Biochemist: The target is the YjcQ protein of Flavonifractor plautii, possibly just one domain of it. Our binder is a nanobody, and both chains are numbered sequentially.

Target: MEEYLNVYRCFYRVVGQLVARREFLTYQRQTSNSKAYEIAPARSVKELLEEQPLEQAQNMLQVWAAAGLVEAEPEIVVNTTVQGRTVRAIRFQRAAVSLVKDFIY

Starting nanobody: QVQLVESGGGLVQTGGSLRLSCAASGRTISDYAVGWFRQAPGKEREFVSSISGSGSSTFYANSVKGRFTISRDNAKNTVYLQMNSLKAEDTAVYYCAAEEDPDSTTRLEYFYEYWGQGTQVTVSS

Co-folded model of the target and the binder:
């Protein structure tokens, strides 16, 4: 019970900071895919997760993927192309990011 | 792409020492941060130690601090894990992993891009 609350609190904190710092790459781009993602640099997500207690951070990406908050196929951390450059990135479900944005306002 | 091969595992008595090697090929290992992870039977894989590309930064899990030392020899394209004062709890398959972010020493396994196949360490009493 408390573990689920910690997962969503961590998700909201990390995504909220990514939004506030304007680090979502697709925030400024449109993607015509059957799934809509918000894409963030893996380095930024890594740095924010490392601010969390170690026990909570170790498996957080697996937990987010299992909850459908980030895309896991083919992998959670993928190479993607943004403006002609390859970026290591994590794909966040757009609907989940939108819920975080709604809580900020 | 870099390929990683671990070696140096084996059977050792409690209190003994063992040195693991992680040999890289295909790319220069100095462009990568390297981490050691381990997985005991029935347990999740856990972080052991990490070293930055230059070797200037190192990190250790609390359970191995003071007993294990990570080092690198970039001329030999190899990273080492010296394991001293071994305990039964250190029994596991040990993996080395590399991330193409040489300033990183993350403990978070999902950021490591390349993985070896592992080497078994067994500590008997």
């Amino acid at each position: 019970m408390e573990e689920y609350l910690n997962v969503y609190r961590c998700f909201y904190r990390v995504v909220g900071q990514l939004v506030a710092r304007r680090e979502f790459l697709t925030y400024q781009r449109q993607t015509s895919n059957s799934k809509a993602y918000e894409i963030a640099p893996a380095r930024s997500v890594k740095e924010l997760l490392e601010e969390q207690p170690l026990e909570q951070a170790q498996n957080m990406l697996q937990v987010w993927a299992a909850a459908g908050l980030v895309e896991a196929e083919p992998e959670i951390v993928v190479n993607t192309t943004v403006q002609g450059r390859t970026v290591r990135a994590i794909r966040f479900q757009r609907a989940a990011v939108s819920l975080v944005k709604d809580f900020i306002y | 792409q870099v390929q990683l091969v671990e070696s140096g595992g084996g059977l050792v008595q409690t209190g003994g020492s063992l040195r693991l090697s992680c040999a890289a090929s295909g790319r220069t290992i100095s462009d990568y941060a390297v981490g050691w992870f381990r997985q005991a039977p029935g347990k999740e894989r856990e972080f052991v130690s990490s070293i930055s590309g230059s070797g200037s930064s190192t990190f250790y899990a609390n359970s191995v601090k003071g007993r294990f030392t990570i080092s690198r020899d970039n001329a030999k394209n190899t990273v080492y894990l010296q394991m001293n004062s071994l305990k039964a709890e250190d029994t596991a398959v040990y993996y080395c992993a590399a991330e193409e972010d040489p300033d990183s020493t993350t403990r978070l396994e999902y950021f490591y891009e390349y993985w070896g196949q592992g080497t078994q360490v067994t500590v008997s009493s």

Where is the site?

Structural biologist: The nanobody's CDR3 loop lies against a mostly helical surface, from about Ala42 to Gln62 of the target, with Val77, Arg88 and Ile90 alongside. All structures and outcomes here are computed, so real binding may differ.

Biochemist: The first step changes the binder's Leu108 in CDR3: Leu108Ile. What happens?

Structural biologist: It is predicted to be tolerated. Leucine rests against the target's Leu49, Glu50 and Ala57, and the similarly hydrophobic isoleucine keeps Leu49 and Ala57. With nothing gained, leucine stays.

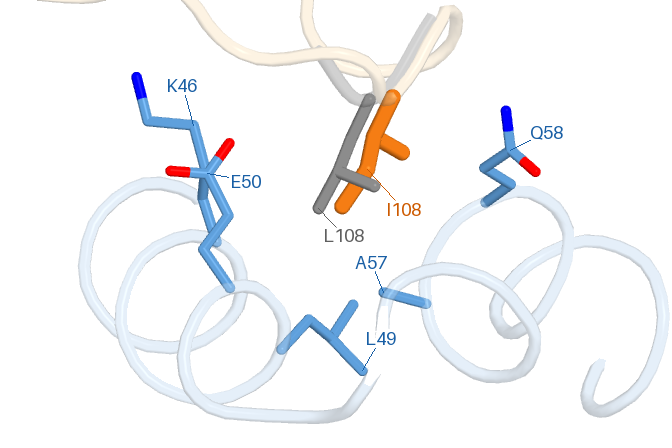
Leu108Ile near Leu49, Glu50 and Ala57, with the old side chain gray, the new one orange and target residues blue. Only one of the repeated predictions is pictured each time, with dashes for its possible hydrogen bonds; the text counts only contacts that most of the models share.

Biochemist: And Glu99Gln, also in CDR3?

Structural biologist: Predicted binding is much weaker. Glutamate forms a salt bridge with the target's Lys46, whereas the neutral variant has no reliable placement. Charge may matter in this design. Glu99 stays.

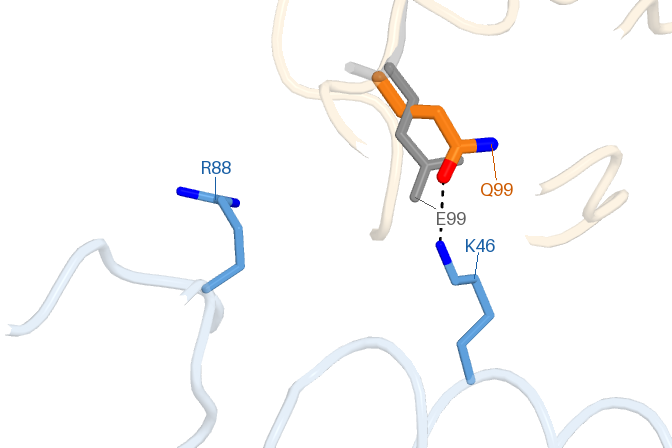
Glu99Gln with the target's Lys46 and Arg88.

Biochemist: What about Glu99Asp with Leu108Phe?

Structural biologist: The pair is predicted to be very damaging and is dropped. No trustworthy pose emerges. Aspartate might fall short of the target's Lys46, or phenylalanine might crowd its Leu49, but we cannot separate them.

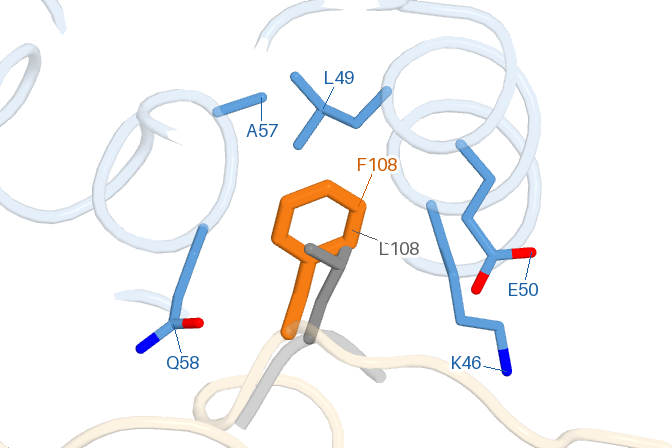
Leu108Phe near the target's Lys46, Leu49 and Ala57.

Biochemist: Thr106Tyr with Phe111Tyr, both in CDR3?

Structural biologist: Predicted binding is far weaker, with the pose uncertain, so neither is kept. Threonine lies against the target's Lys46 and hydrogen-bonds to Glu50, while phenylalanine nestles among Ala42, Lys46, Leu61, Val77 and Ile90. Extra bulk at 106 or a buried hydroxyl at 111 could be responsible.

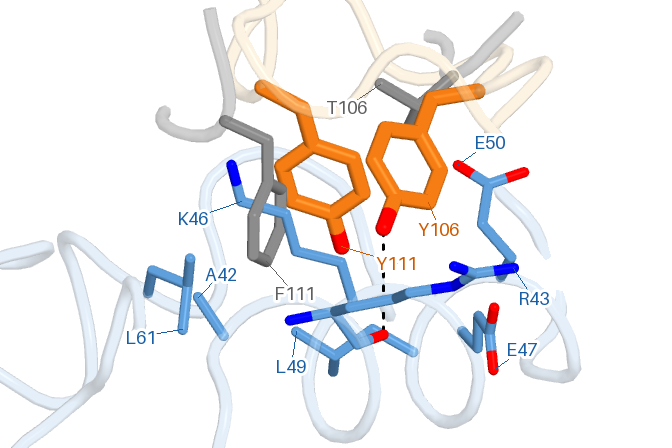
Thr106Tyr and Phe111Tyr with the target's Ala42, Lys46, Glu50 and Leu61.

Biochemist: How does Arg107Tyr fare?

Structural biologist: Predicted binding is much stronger, making this the running best. Arginine touches the target's Leu54 and hydrogen-bonds to the Gln52 backbone. Tyrosine does both and also covers Glu50, Pro53, Ala57 and Gln58, suggesting that this patch suits a broad ring. The binder's framework joins in too, with Phe47 against Leu54 and Asn62 bonding to Glu55.

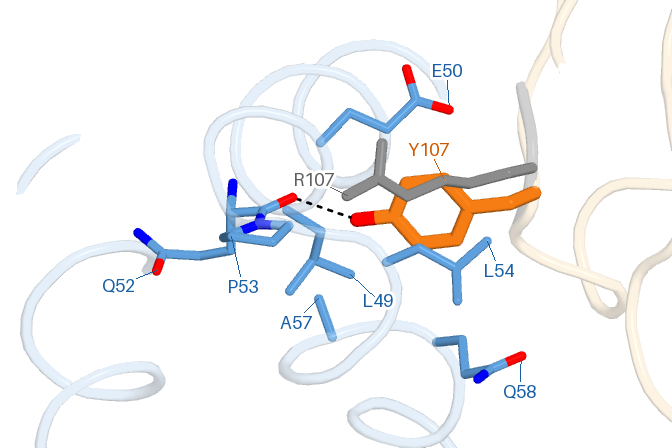
Arg107Tyr among the target's Glu50, Gln52, Pro53, Leu54, Ala57 and Gln58.

Biochemist: From there, Tyr110Phe in the same loop?

Structural biologist: That is predicted to be highly damaging. Both rings touch the target's Leu61, Gln62 and Ile76, and phenylalanine adds Val77. But the hydrogen bond to Gln62 disappears, along with the new framework contacts, so a polar group seems valuable here. Tyrosine stays.

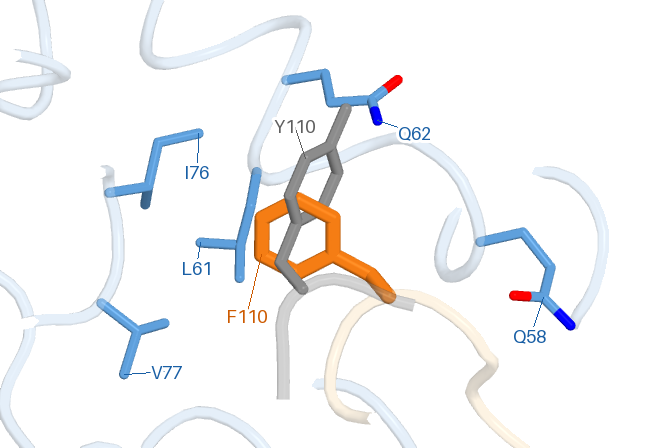
Tyr110Phe beside the target's Leu61, Gln62, Ile76 and Val77.

Biochemist: Asp101Pro in CDR3, together with Leu108Phe?

Structural biologist: Predicted binding is much weaker, and we keep neither. Aspartate pairs with the target's Arg43 and Lys46, and leucine now sits against Lys46, Leu49 and Gln58. The variant cannot be placed reliably, and either change might be why.

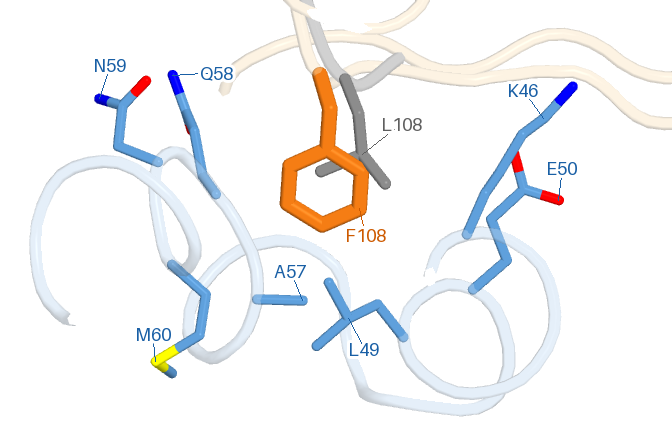
Leu108Phe near the target's Lys46, Leu49 and Gln58.

Biochemist: What does Thr106Gly do?

Structural biologist: Predicted binding is weaker, so threonine stays. Glycine gives up the packing against the target's Lys46 and only grazes Glu50. The binder's Ser104 and the Thr105 backbone bond to Glu50 instead, apparently without making up the loss.

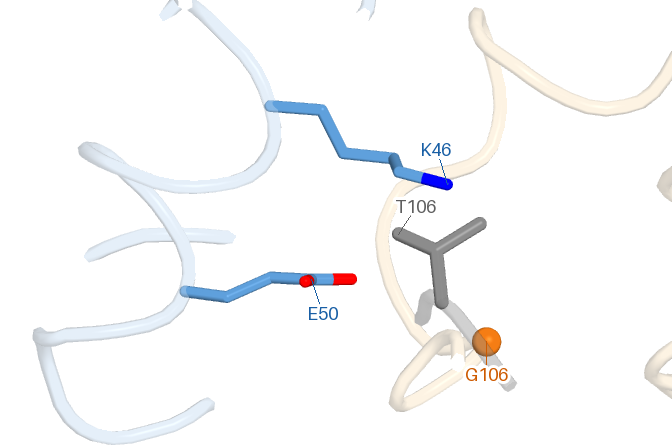
Thr106Gly with the target's Lys46 and Glu50.

Biochemist: Tyr107Trp with Glu109Arg, again in CDR3?

Structural biologist: Together they are predicted to be advantageous and become the running best. Tryptophan loses the bond to the target's Gln52 but extends the ring's coverage to Leu49. Glutamate had no steady partner, whereas arginine hydrogen-bonds to the target's Asn59 and Gln62. Either or both could supply the gain.

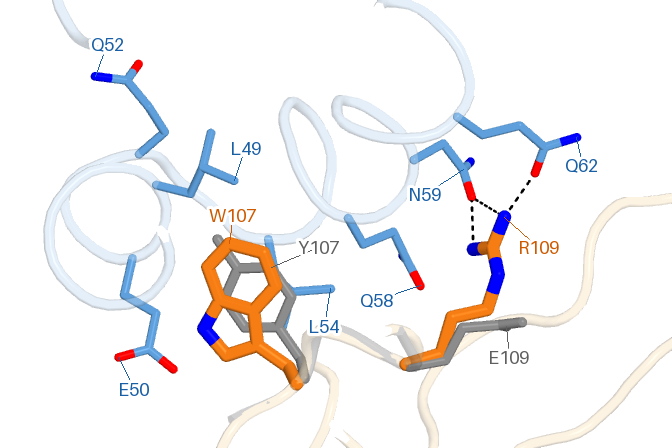
Tyr107Trp and Glu109Arg with the target's Leu49, Leu54, Asn59 and Gln62.

Biochemist: On that design, Tyr110Asn?

Structural biologist: Predicted binding is stronger, and the change is carried forward. Tyrosine was by now bonding to the backbone of the target's Gln62. Asparagine bonds to its side chain and still touches Leu61, though not Ile76. The binder's Arg109 shifts to resting against Gln62. A well-placed polar group seems to count for more than a ring here.

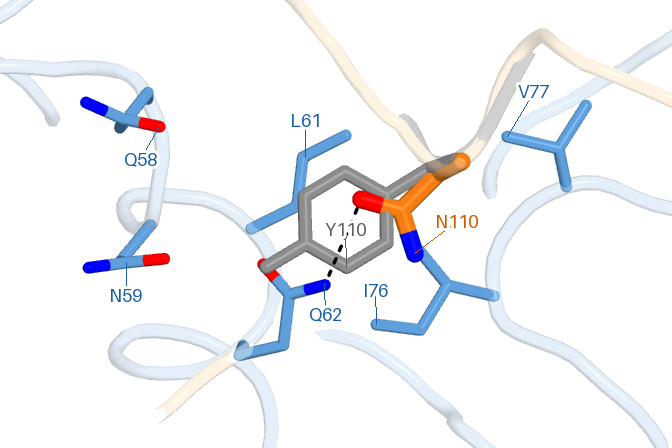
Tyr110Asn near the target's Leu61, Gln62 and Ile76.

Biochemist: What about Phe111Gln?

Structural biologist: It is predicted to be severely damaging, leaving no dependable pose. Phenylalanine fills a largely nonpolar hollow formed by the target's Ala42, Lys46, Leu61 and Val77, which a polar amide probably suits poorly. The ring stays.

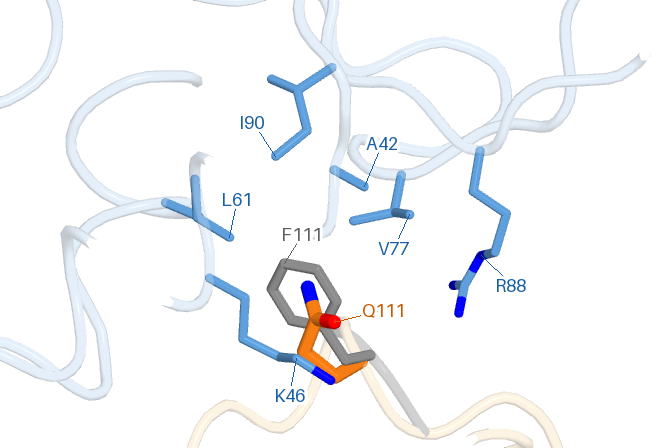
Phe111Gln laid onto the earlier design's pose, with the target's Ala42, Lys46, Leu61 and Val77.

Biochemist: And Glu99Leu?

Structural biologist: Predicted binding is about unchanged, so the running best stands. Leucine loses the salt bridge to the target's Lys46 and merely brushes Arg88. The binder's Asp101 and Ser104 lose their bonds to Lys46 too. The contacts don't explain why this passes when glutamine, in the starting design, does not.

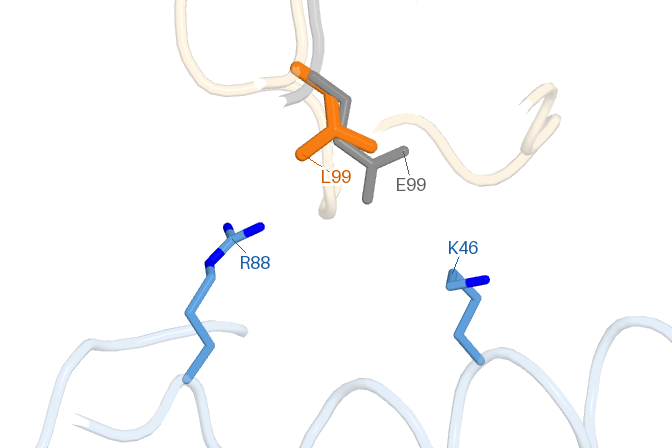
Glu99Leu with the target's Lys46 and Arg88.

Biochemist: Leu108Asn with Arg109Tyr?

Structural biologist: Predicted binding is far weaker, and both are discarded. Asparagine makes only glancing contact with the target's Leu49, Gln58 and Leu61, giving up leucine's packing. Tyrosine bonds to Gln62 but lacks arginine's bond to Asn59. The binder's Phe47 also disengages. Neither change can be blamed alone.

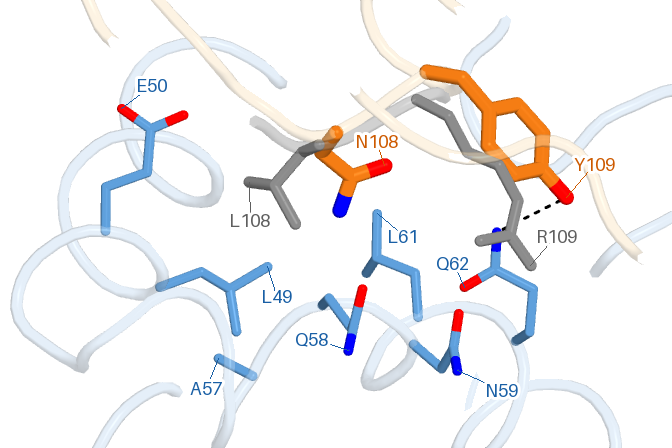
Leu108Asn and Arg109Tyr near the target's Leu49, Gln58, Asn59 and Gln62.

Biochemist: What does Asp101Pro do by itself?

Structural biologist: It is predicted to be very damaging, with no credible pose, so aspartate stays. Proline cannot form the salt bridge to the target's Lys46 and may also distort the loop. This change could therefore account for the earlier result with Leu108Phe.

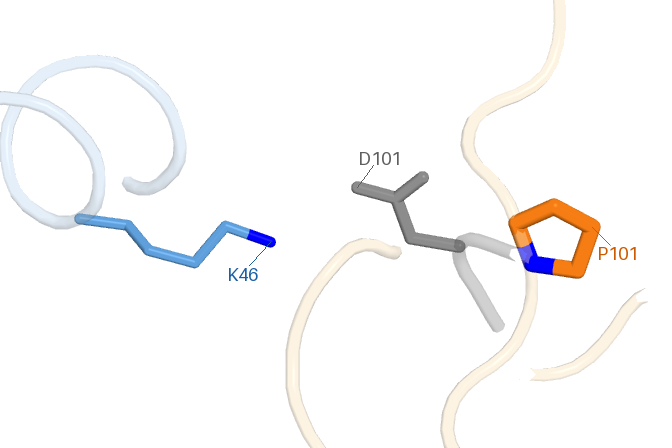
Asp101Pro laid onto the earlier design's pose, beside the target's Lys46.

Biochemist: Leu108Arg?

Structural biologist: Predicted binding is much weaker, and the nanobody docks differently. Instead of leucine's contacts with the target's Lys46, Leu49 and Gln58, arginine lies against Glu50, close to the like-charged Arg43. A long, positive side chain seems ill suited here, and leucine remains.

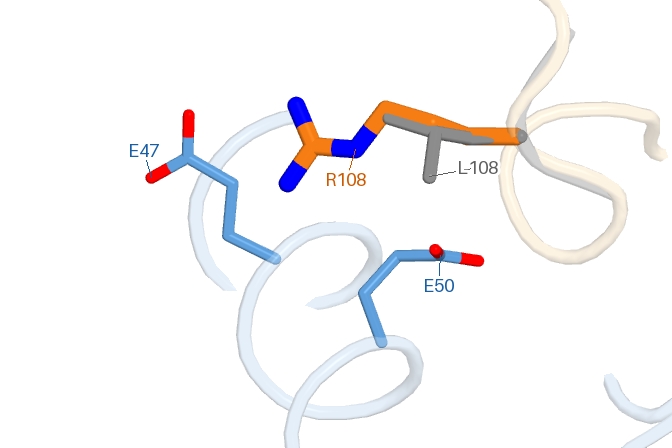
Leu108Arg, with the old binder laid onto the new pose, near the target's Glu47 and Glu50.

Biochemist: Thr106Asn with Asn110Tyr?

Structural biologist: The combination is predicted to be strongly damaging and is set aside. Asparagine at 106 still touches the target's Lys46 but loses the bond to Glu50. Tyrosine keeps a bond to Gln62 and adds Ile76 and Val77, yet the binder's Phe59, Asn62 and Glu99 lose contacts. Reversing an earlier gain at 110 probably contributes, though its share is unclear.

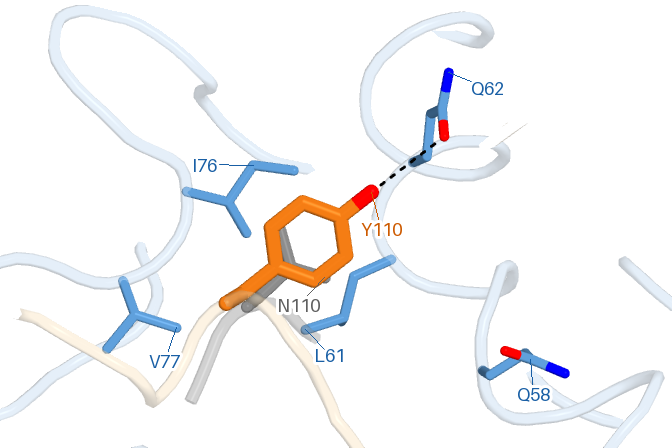
Asn110Tyr with the target's Leu61, Gln62, Ile76 and Val77.

Biochemist: Trp107His with Leu108Gln?

Structural biologist: Predicted binding is far weaker, so neither is adopted. The smaller histidine misses the target's Leu49 and Pro53. Glutamine still touches Leu49 and bonds to Glu50 and the Lys46 backbone. Those bonds may not repay the lost nonpolar contact across the two positions.

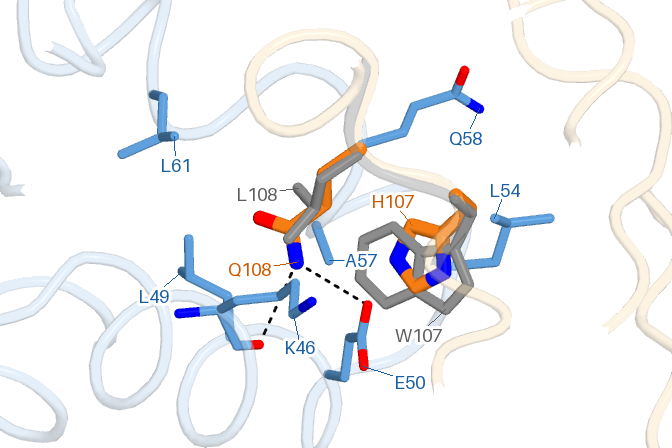
Trp107His and Leu108Gln near the target's Lys46, Leu49, Glu50 and Leu54.

Biochemist: And Asp101Val?

Structural biologist: Predicted binding is weaker, and aspartate stays. Valine scarcely reaches the target's Lys46, so the salt bridge goes, as does the bond from the binder's Ser104. With proline costlier still, both charge and backbone freedom probably matter here.

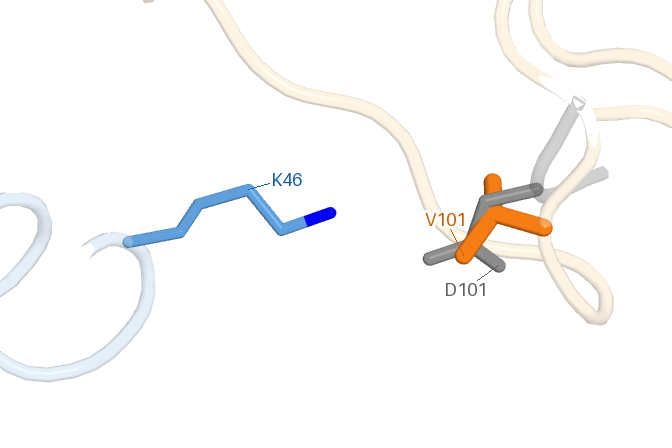
Asp101Val beside the target's Lys46.

Biochemist: Which design is best overall?

Structural biologist: The one carrying Arg107Trp, Glu109Arg and Tyr110Asn. Its predicted binding is much stronger than the starting nanobody's, and its interface is modelled with confidence.

Final nanobody: QVQLVESGGGLVQTGGSLRLSCAASGRTISDYAVGWFRQAPGKEREFVSSISGSGSSTFYANSVKGRFTISRDNAKNTVYLQMNSLKAEDTAVYYCAAEEDPDSTTWLRNFYEYWGQGTQVTVSS

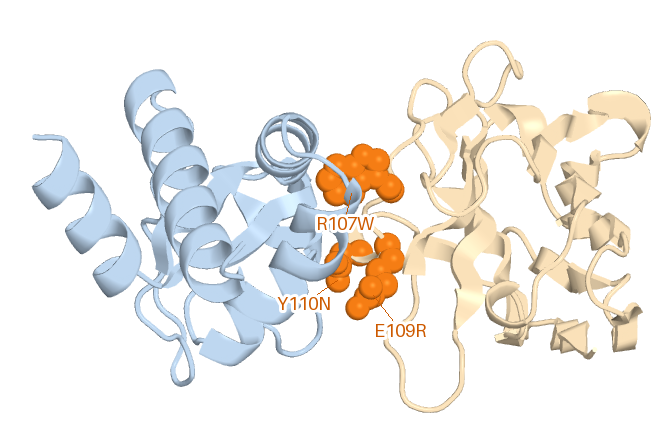
The final complex, with the target pale blue, the binder pale orange and side chains that differ from the start as orange spheres.

Biochemist: So what does this target want from a binder?

Structural biologist: The predictions favor a large aromatic at binder position 107, spread over the target's Leu49 to Gln58, an aliphatic side chain at 108, and phenylalanine in the hollow at 111. Around these they favor polar partners: Asp101 for the target's Lys46, Thr106 for Glu50, and a small hydrogen-bonding residue at 110 for Gln62. Arg109 reaches the target's Asn59, though its benefit is never isolated. The evidence on Glu99 is mixed. Outside CDR3, the binder's Phe47, Phe59 and Asn62 support the contact around Leu54 and Glu55.

The predictions argue against proline or valine at 101, glycine at 106, arginine at 108, phenylalanine at 110 and glutamine at 111.